# Fitting a nanobody to ParE

How can one binder satisfy exposed backbone, oily side chains and charges of both signs within a small area? That is the problem posed by this strand-and-helix surface of the plasmid stabilization system protein ParE from Flavobacteriaceae. The binder is a 126-residue nanobody. All structures and binding outcomes here are computed, not measured.

Target sequence: MGKKIIWSPSSLRQLEIIHQDILQLSKSLKIADGFIDDIIKSTDILISQPDIYTLDDNKIKNDGSYRSYEIRTYQISYRILTHTIRIIRVRYSGKEPRQH

Starting binder: QVQLVESGGGLVQPGGSLRLSCAASGFTFEKYSMNWVRQPPGKGLEWVSGIYIDGNILTYADSVEGRFTIIRDNDKKMVYLQMTSLKTEDTAVYYCAKDKGPGTLRGGSVEGLESEGQGTQVTVSS

Computed backbone of the complex, before any changes:
Amino acid sequence: MGKKIIWSPSSLRQLEIIHQDILQLSKSLKIADGFIDDIIKSTDILISQPDIYTLDDNKIKNDGSYRSYEIRTYQISYRILTHTIRIIRVRYSGKEPRQH
Amino acid sequence: QVQLVESGGGLVQPGGSLRLSCAASGFTFEKYSMNWVRQPPGKGLEWVSGIYIDGNILTYADSVEGRFTIIRDNDKKMVYLQMTSLKTEDTAVYYCAKDKGPGTLRGGSVEGLESEGQGTQVTVSS
Repeated sequence: MGKKIIWSPSSLRQLEIIHQDILQLSKSLKIADGFIDDIIKSTDILISQPDIYTLDDNKIKNDGSYRSYEIRTYQISYRILTHTIRIIRVRYSGKEPRQH
Repeated sequence: QVQLVESGGGLVQPGGSLRLSCAASGFTFEKYSMNWVRQPPGKGLEWVSGIYIDGNILTYADSVEGRFTIIRDNDKKMVYLQMTSLKTEDTAVYYCAKDKGPGTLRGGSVEGLESEGQGTQVTVSS
């Protein structure tokens, strides 16, 4: 039985910004929607394998529950909780890592 | 013809609970993310919560996270919003809404959501 995935308010706003950026660059709603859908779908594996990706080295005082991975040049940071996986942050990975 | 029929609203005291239901028809329900939006008295629509096509990826507005739970049943073509710890600020007409594009999940915005129903009134008052 897998966990549920909950996107934090900040991660949702980051998705909206990414969508607007891709729409502006591509001039195509279809491309922007598809890009966002790919990011969302990339979290599916976490339902059954929440610890598949490495610990988030950028997380200050990581108790082992914070992990991250990269998809389509974006870093996805998430936290494993008892019954849920919380998506904390989605950021362009071409910049220097930020502590969070 | 897309139809979304909301029900389950009512009058409740602060701290109370309600479960809203949305019966969907007229589209391939399981291919679309579904959302709840609400319209408080004298205000515009605001997004409340969303649920991805598989029912396992969830989104919530800051104001409701931890208190509301969105659920979908693809076999029955139903969406639910389980509300607990209700506050007077939750008073609104609640609508379920279909995303315009299949497979998308949106948050923080009502843009691109299609609300077709009459809504269901939730009133939280002491």

Numbering is sequential along each chain and follows no antibody scheme. Residues belong to the binder unless labelled as the target's. Each variant is made from, and compared with, the reference: the best design so far.

## 1. L58Y and L105G

Q: L58 lies against target K4 and I6 and forms backbone hydrogen bonds with target I5 and W7, while L105 touches target I40. What do L58Y and L105G do to affinity?

A: They sharply reduce predicted affinity. The variant cannot be placed reliably on the target, so its contacts offer no explanation. The starting design remains the reference.

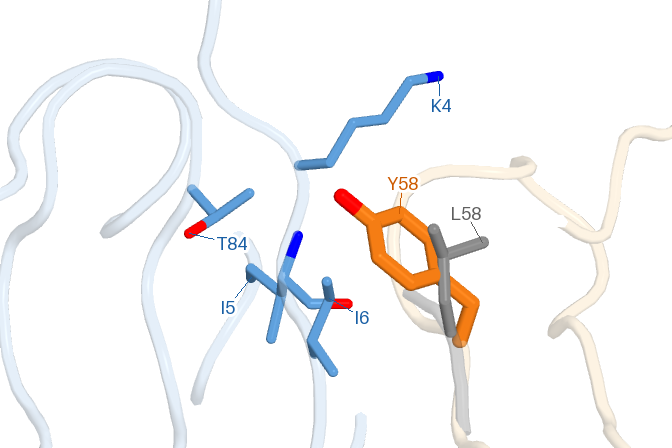
L58Y overlaid on the reference pose near target K4, I5, I6 and T84, with the old side chain gray, the new one orange and target residues blue. In every panel, a dashed line is a polar contact in that particular model; the discussion ignores those that don't recur across predictions.

## 2. N56W, I57T and G101R

Q: N56 hydrogen-bonds to target K4 and the I5 backbone and touches target I47. I57 rests on target I5 and I40; G101 has no lasting contact. Do N56W, I57T and G101R weaken or strengthen the association?

A: They greatly strengthen the modelled association, and this becomes the reference. W56 keeps the backbone bond and covers target I5 and I47, while T57 makes only light contact. R101 forms a salt bridge with target D33, hydrogen-bonds to target H19 and leans on target L29. T59 gains a bond to the target's W7 backbone. The broad ring and new charge pair plausibly both help, though their shares are unknown.

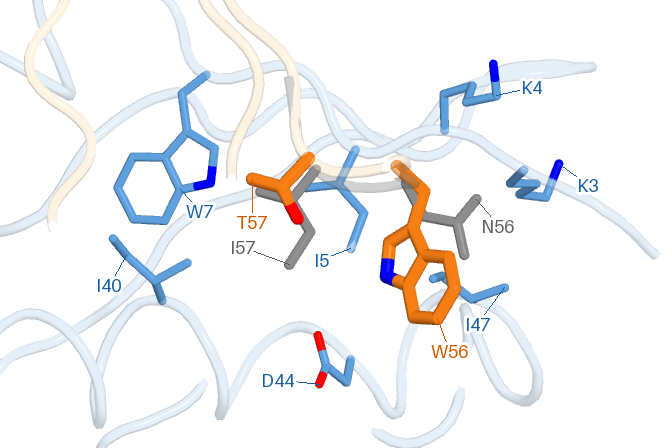
N56W and I57T beside target K4, I5, W7, I40, D44 and I47.

## 3. Y52H and R101H

Q: Y52 hydrogen-bonds to target D37 and touches target I40; R101 engages target H19, L29 and D33. Do Y52H and R101H make the binder stickier?

A: No, it is predicted to be far less sticky. H52 keeps only the contact with target I40, and H101 merely grazes target L29. Histidine, shorter and mostly neutral, probably cannot replace either link to the target's aspartates.

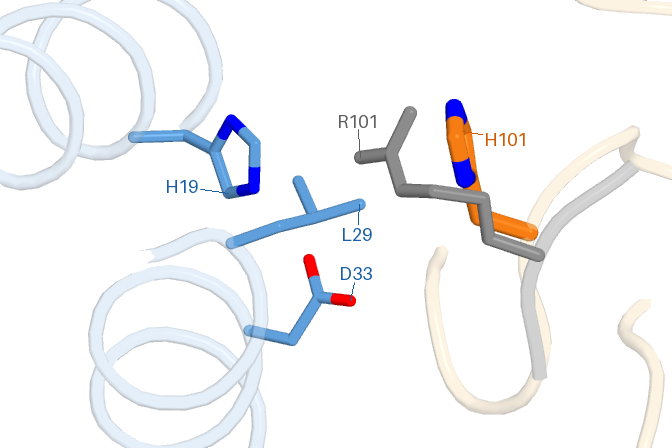
R101H beside target H19, L29 and D33.

## 4. D54G and L58F

Q: D54 sits near the like charge of target D44. L58 touches target K4 and pairs with the target's strand backbone. Do D54G and L58F impair binding?

A: Yes, predicted binding is badly impaired. The binder shifts, neither new residue holds a contact, and W56 leaves target I47. A bulky ring at 58 may disrupt strand pairing, outweighing any relief from removing the acid.

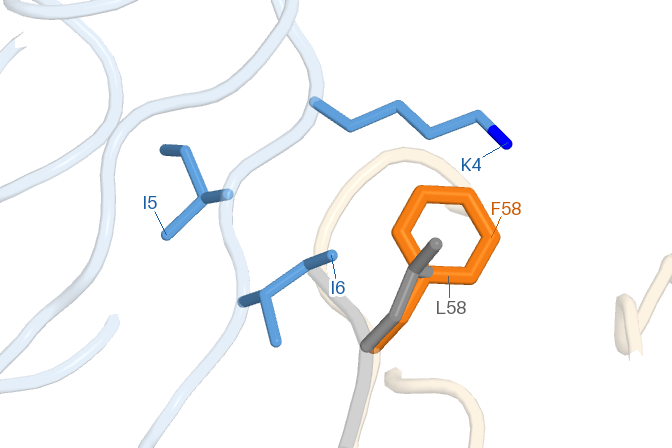
L58F beside target K4, I5 and I6.

## 5. Y52V and G103Y

Q: Y52 contacts target D37 and I40, and G103 just brushes target D37. What do Y52V and G103Y do to affinity?

A: They reduce computed affinity. Y103 settles against target D37, I40 and K41, but V52 loses contact and T59 loses its bond to target W7. A tyrosine supplied from another loop apparently does not substitute for the original.

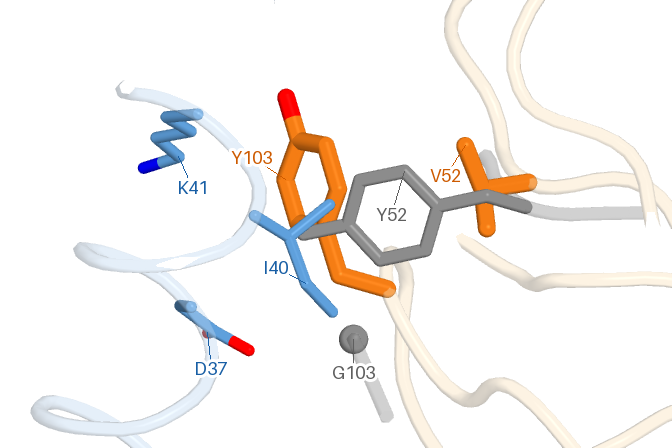
G103Y and Y52V beside target D37, I40 and K41.

## 6. L58V and G103R

Q: L58 touches target K4 and bonds to the backbone of target I5 and W7; G103 skims target D37. Do L58V and G103R weaken or strengthen the association?

A: They weaken the predicted association. R103 forms salt bridges with target D33 and D37, while V58 touches target I6 but lacks the bond to target I5. The contacts do not clearly explain the loss, but added salt bridges evidently guarantee no gain.

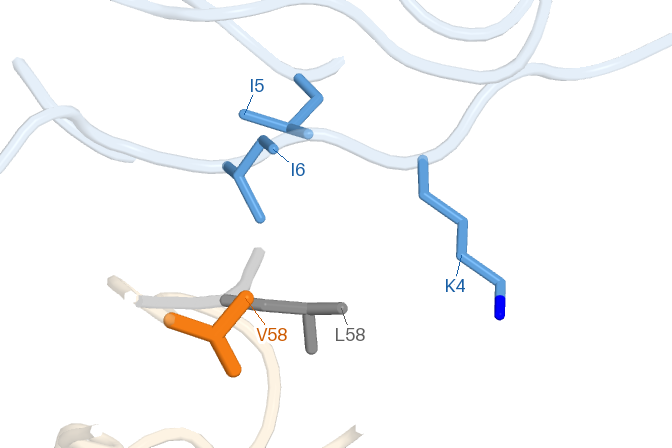
L58V beside target K4, I5 and I6.

## 7. D54N and L58V

Q: D54 faces acidic target D44, and L58 runs along the target strand, touching its K4. Do D54N and L58V make the binder stickier?

A: Yes, it is predicted to be stickier, and both mutations enter the reference. N54 hydrogen-bonds to target D44. V58 touches target I6, this time keeping both backbone bonds, and Y52 gains contact with target K41. Turning repulsion into a hydrogen bond is the likely benefit, though valine may contribute.

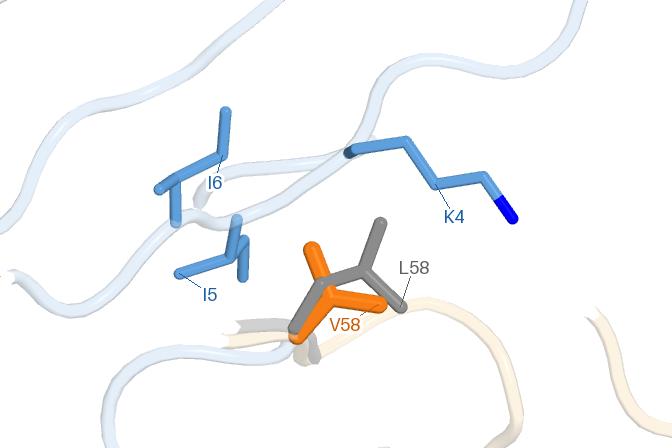
L58V with target K4, I5 and I6.

## 8. T104N and G107F

Q: T104 rests on target D33, and G107 grazes target L12. Do T104N and G107F impair binding?

A: Yes, modelled binding is impaired. F107 presses on target L12, but N104 only brushes target I36 and D37, and Y52 loses its hold on target D37 and K41. The added nonpolar contact seems not to repay these losses.

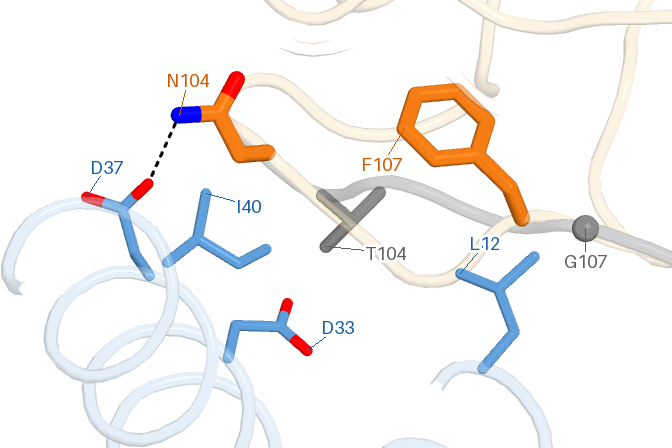
T104N and G107F beside target L12, D33, D37 and I40.

## 9. G103E, R106H and G107A

Q: Only light contacts join G103 to target D37, R106 to target L12 and E16, and G107 to target L12. What do G103E, R106H and G107A do to affinity?

A: They greatly reduce predicted affinity. The binder shifts, and although A107 meets target E16, E103 lies close to target D37 and R101 leaves target L29. Repulsion between the neighboring acids is a plausible cause.

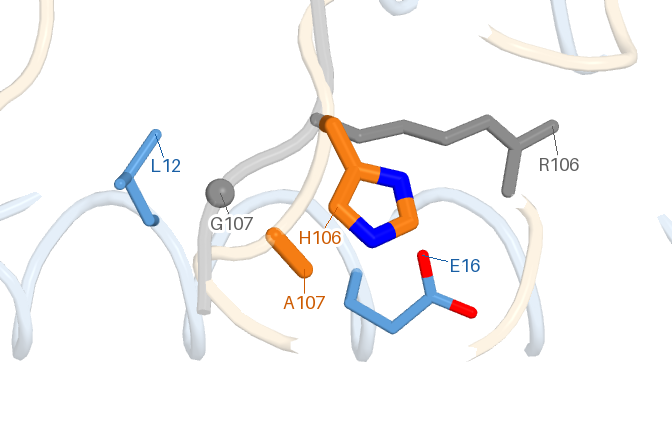
G107A and R106H beside target L12 and E16.

## 10. W56N, V58L and L105M

Q: W56 covers target I5, D44 and I47, V58 touches target I6, and L105 touches target L12. Do W56N, V58L and L105M weaken or strengthen the association?

A: They weaken the computed association. Backbone pairing survives and M105 still touches target L12. N56 and L58 contact target K4 but give up target D44 and I6, respectively. Losing tryptophan's broad surface probably matters.

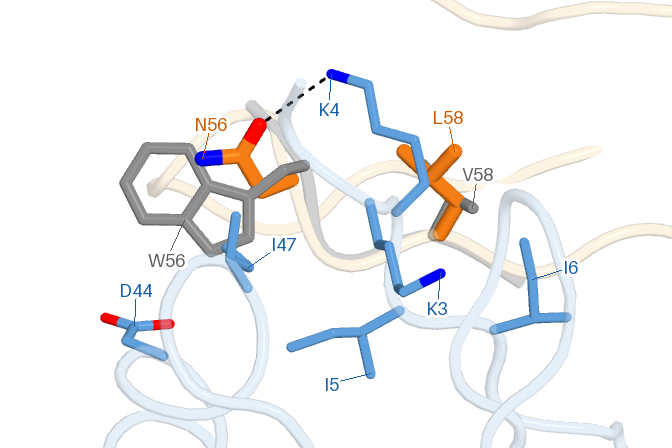
W56N and V58L beside target K4, I5, I6, D44 and I47.

## 11. L105M and G108L

Q: L105 lies against target L12, while G108 has no regular partner. Do L105M and G108L make the binder stickier?

A: Yes, it is predicted to be stickier, and it becomes the reference. M105 reaches target W7 and I40, while L108 covers target P9, L12 and R13. Together they probably bury more nonpolar surface, though neither is tested alone.

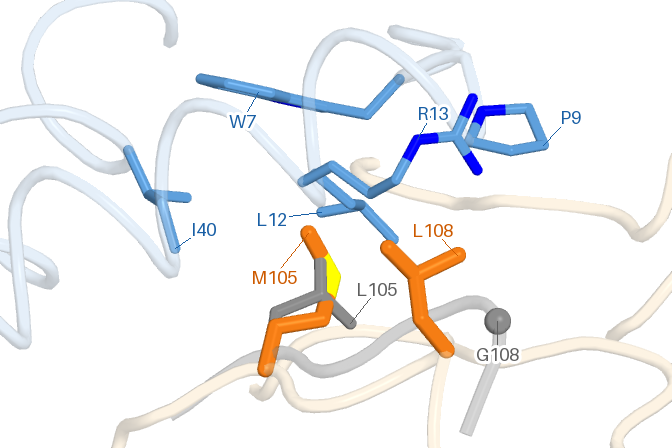
L105M and G108L beside target W7, P9, L12, R13 and I40.

## 12. V58Q and P102N

Q: V58 pairs with the target strand and touches its I6; P102 skims target D37. Do V58Q and P102N impair binding?

A: Yes, predicted binding suffers. Q58 keeps the backbone bonds but trades target I6 for K4, and G55 loses its bond to that lysine. N102 remains peripheral. A longer, polar side chain seems to suit this strand less well than valine.

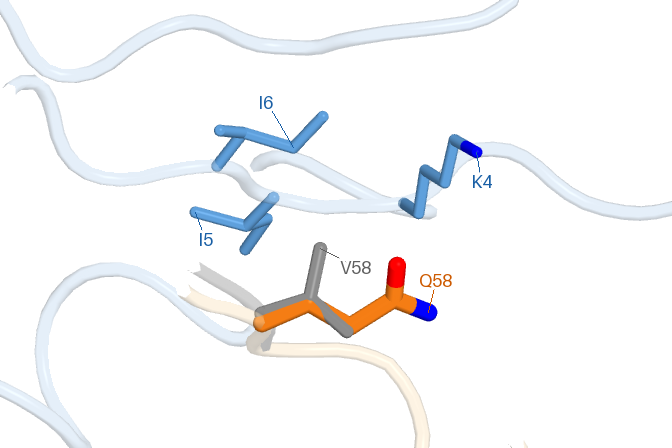
V58Q beside target K4, I5 and I6.

## 13. W56D and R101N

Q: W56 covers target I5, D44 and I47; R101 touches target L29 and pairs with target D33. What do W56D and R101N do to affinity?

A: They sharply reduce expected affinity. D56 retains the backbone bond and contact with target I47, but N101 holds nothing. Removing both the ring and the salt bridge likely explains the drop.

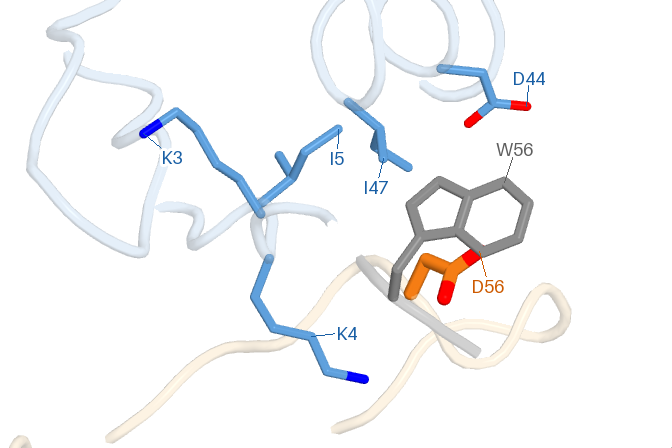
W56D beside target K4, I5, D44 and I47.

## 14. P102A and G103S

Q: P102 and G103 each make only glancing contact with target D37. Do P102A and G103S weaken or strengthen the association?

A: They weaken the modelled association. A102 has no lasting contact, S103 still grazes target D37, and Y52 leaves target K41. These small changes explain little; proline and glycine may help by shaping the loop.

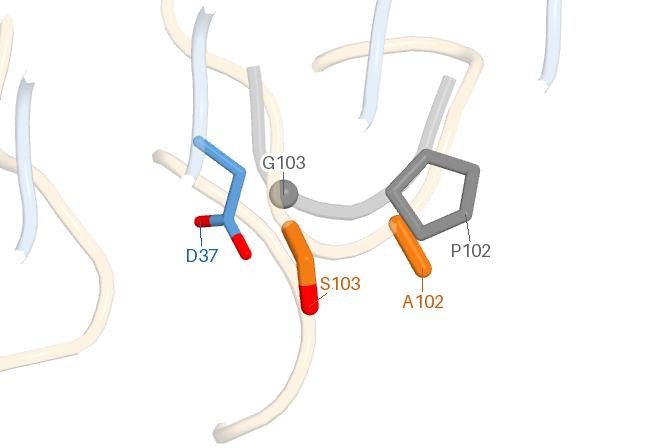
G103S and P102A beside target D37.

## 15. T57L and T104F

Q: T57 lightly contacts target I5, W7, I40, T43 and D44, and T104 rests on target D33. Do T57L and T104F make the binder stickier?

A: No, it is predicted to be much less sticky. No dependable bound arrangement emerges. Both side chains grow, so crowding is possible, but there are no contacts to confirm it.

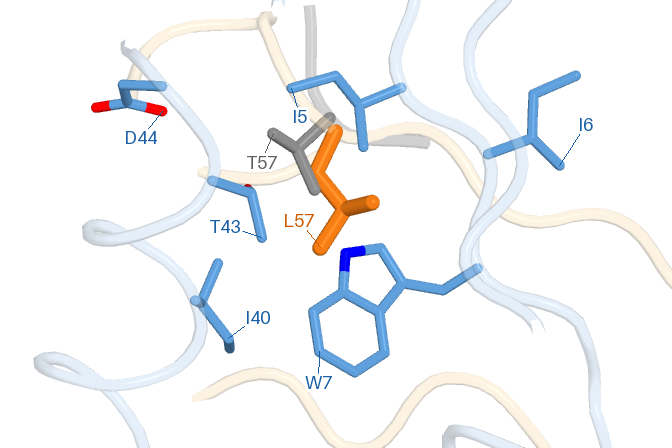
T57L overlaid on the reference pose near target I5, W7, I40, T43 and D44.

## 16. T57I and R101E

Q: T57 sits lightly between the target's strand and helix, while R101 engages target L29 and D33. Do T57I and R101E impair binding?

A: Yes, computed binding is severely impaired. The binder adopts a different pose, with I57 on target W7 and E101 unpartnered. Since the starting design accommodates I57, the charge reversal near target D33 is the likelier cause.

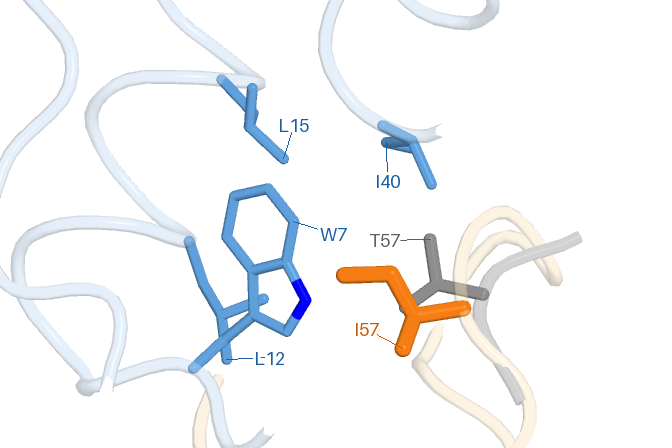
T57I near target W7, L12, L15 and I40, with the reference overlaid on the variant's pose.

## 17. N54H and W56E

Q: N54 and W56 both hydrogen-bond to target D44, and W56 also covers target I5 and I47. What do N54H and W56E do to affinity?

A: They reduce predicted affinity. E56 gains a salt bridge with target K4, but both bonds to target D44 disappear and M105 leaves target I40. The new charge pair apparently cannot compensate.

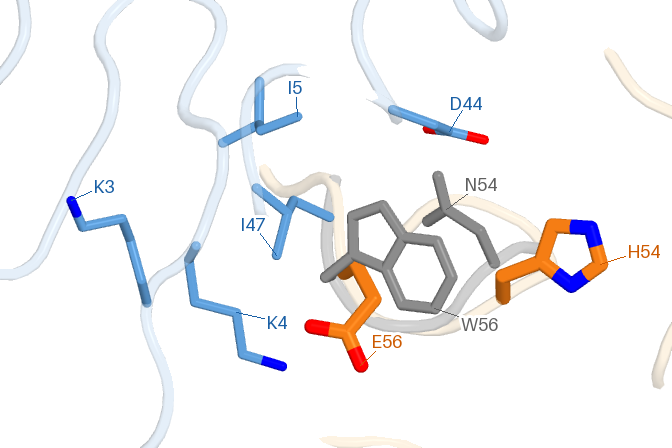
W56E and N54H beside target K4, I5, D44 and I47.

## 18. Y52E, V58A and G103D

Q: Y52 engages target D37, I40 and K41, V58 touches target I6, and G103 brushes target D37. Do Y52E, V58A and G103D weaken or strengthen the association?

A: They greatly weaken the predicted association, leaving no trustworthy pose. Two added acids near target D37 could repel it, and alanine offers less packing surface, but both ideas rest on chemistry alone.

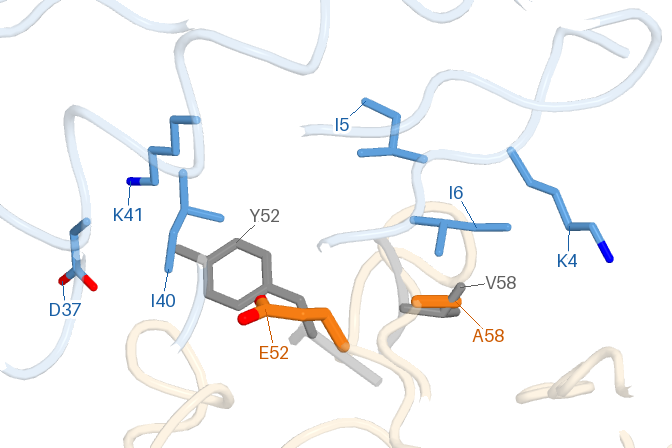
V58A and Y52E beside target K4, I5, I6, D37, I40 and K41.

## 19. G55P, W56N and R101H

Q: The G55 backbone bonds to target K4, W56 covers target I5, D44 and I47, and R101 engages target L29 and D33. Do G55P, W56N and R101H make the binder stickier?

A: No, it is modelled as far less sticky. P55 loses the hydrogen bond, N56 keeps its backbone pairing but covers only target I47, and H101 touches target L29 without a salt bridge. These losses probably add up.

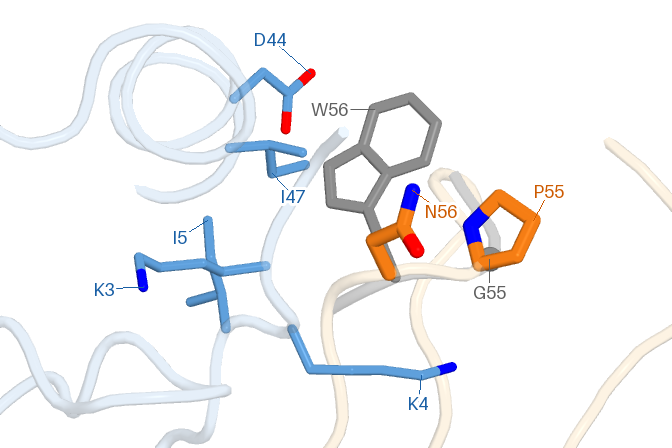
W56N and G55P beside target K4, I5, D44 and I47.

## What this target wants

The best design is variant 11, predicted to bind far better than the start. It carries D54N, N56W, I57T, L58V, G101R, L105M and G108L.

Final binder: QVQLVESGGGLVQPGGSLRLSCAASGFTFEKYSMNWVRQPPGKGLEWVSGIYINGWTVTYADSVEGRFTIIRDNDKKMVYLQMTSLKTEDTAVYYCAKDKRPGTMRGLSVEGLESEGQGTQVTVSS

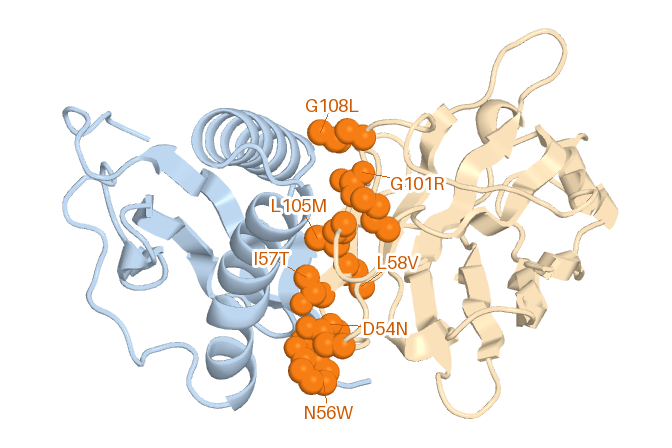
The final complex, with the target pale blue, the binder pale orange and side chains that differ from the start as orange spheres.

Every variant combines mutations, so preferences at single positions are inferences. Along the target strand, the predictions favor backbone pairing with target I5 and W7, supported by glycine at 55, a broad tryptophan at 56, a compact valine at 58 and threonines at 57 and 59.

Along the target's acidic helix, they favor hydrogen-bond donors and a well-placed positive charge: Y52 for target D37, neutral N54 for target D44 and R101 for target D33. Nonpolar M105 and L108 cover the patch around target W7, P9, L12 and I40, while E65 and R106 form salt bridges with target R86 and E16, respectively.

The predictions disfavor acids facing the target's aspartates, aromatic rings at 58, smaller replacements for Y52, W56 or R101, and changes to the loop from P102 to T104. A new contact is seldom favored when it costs an established one.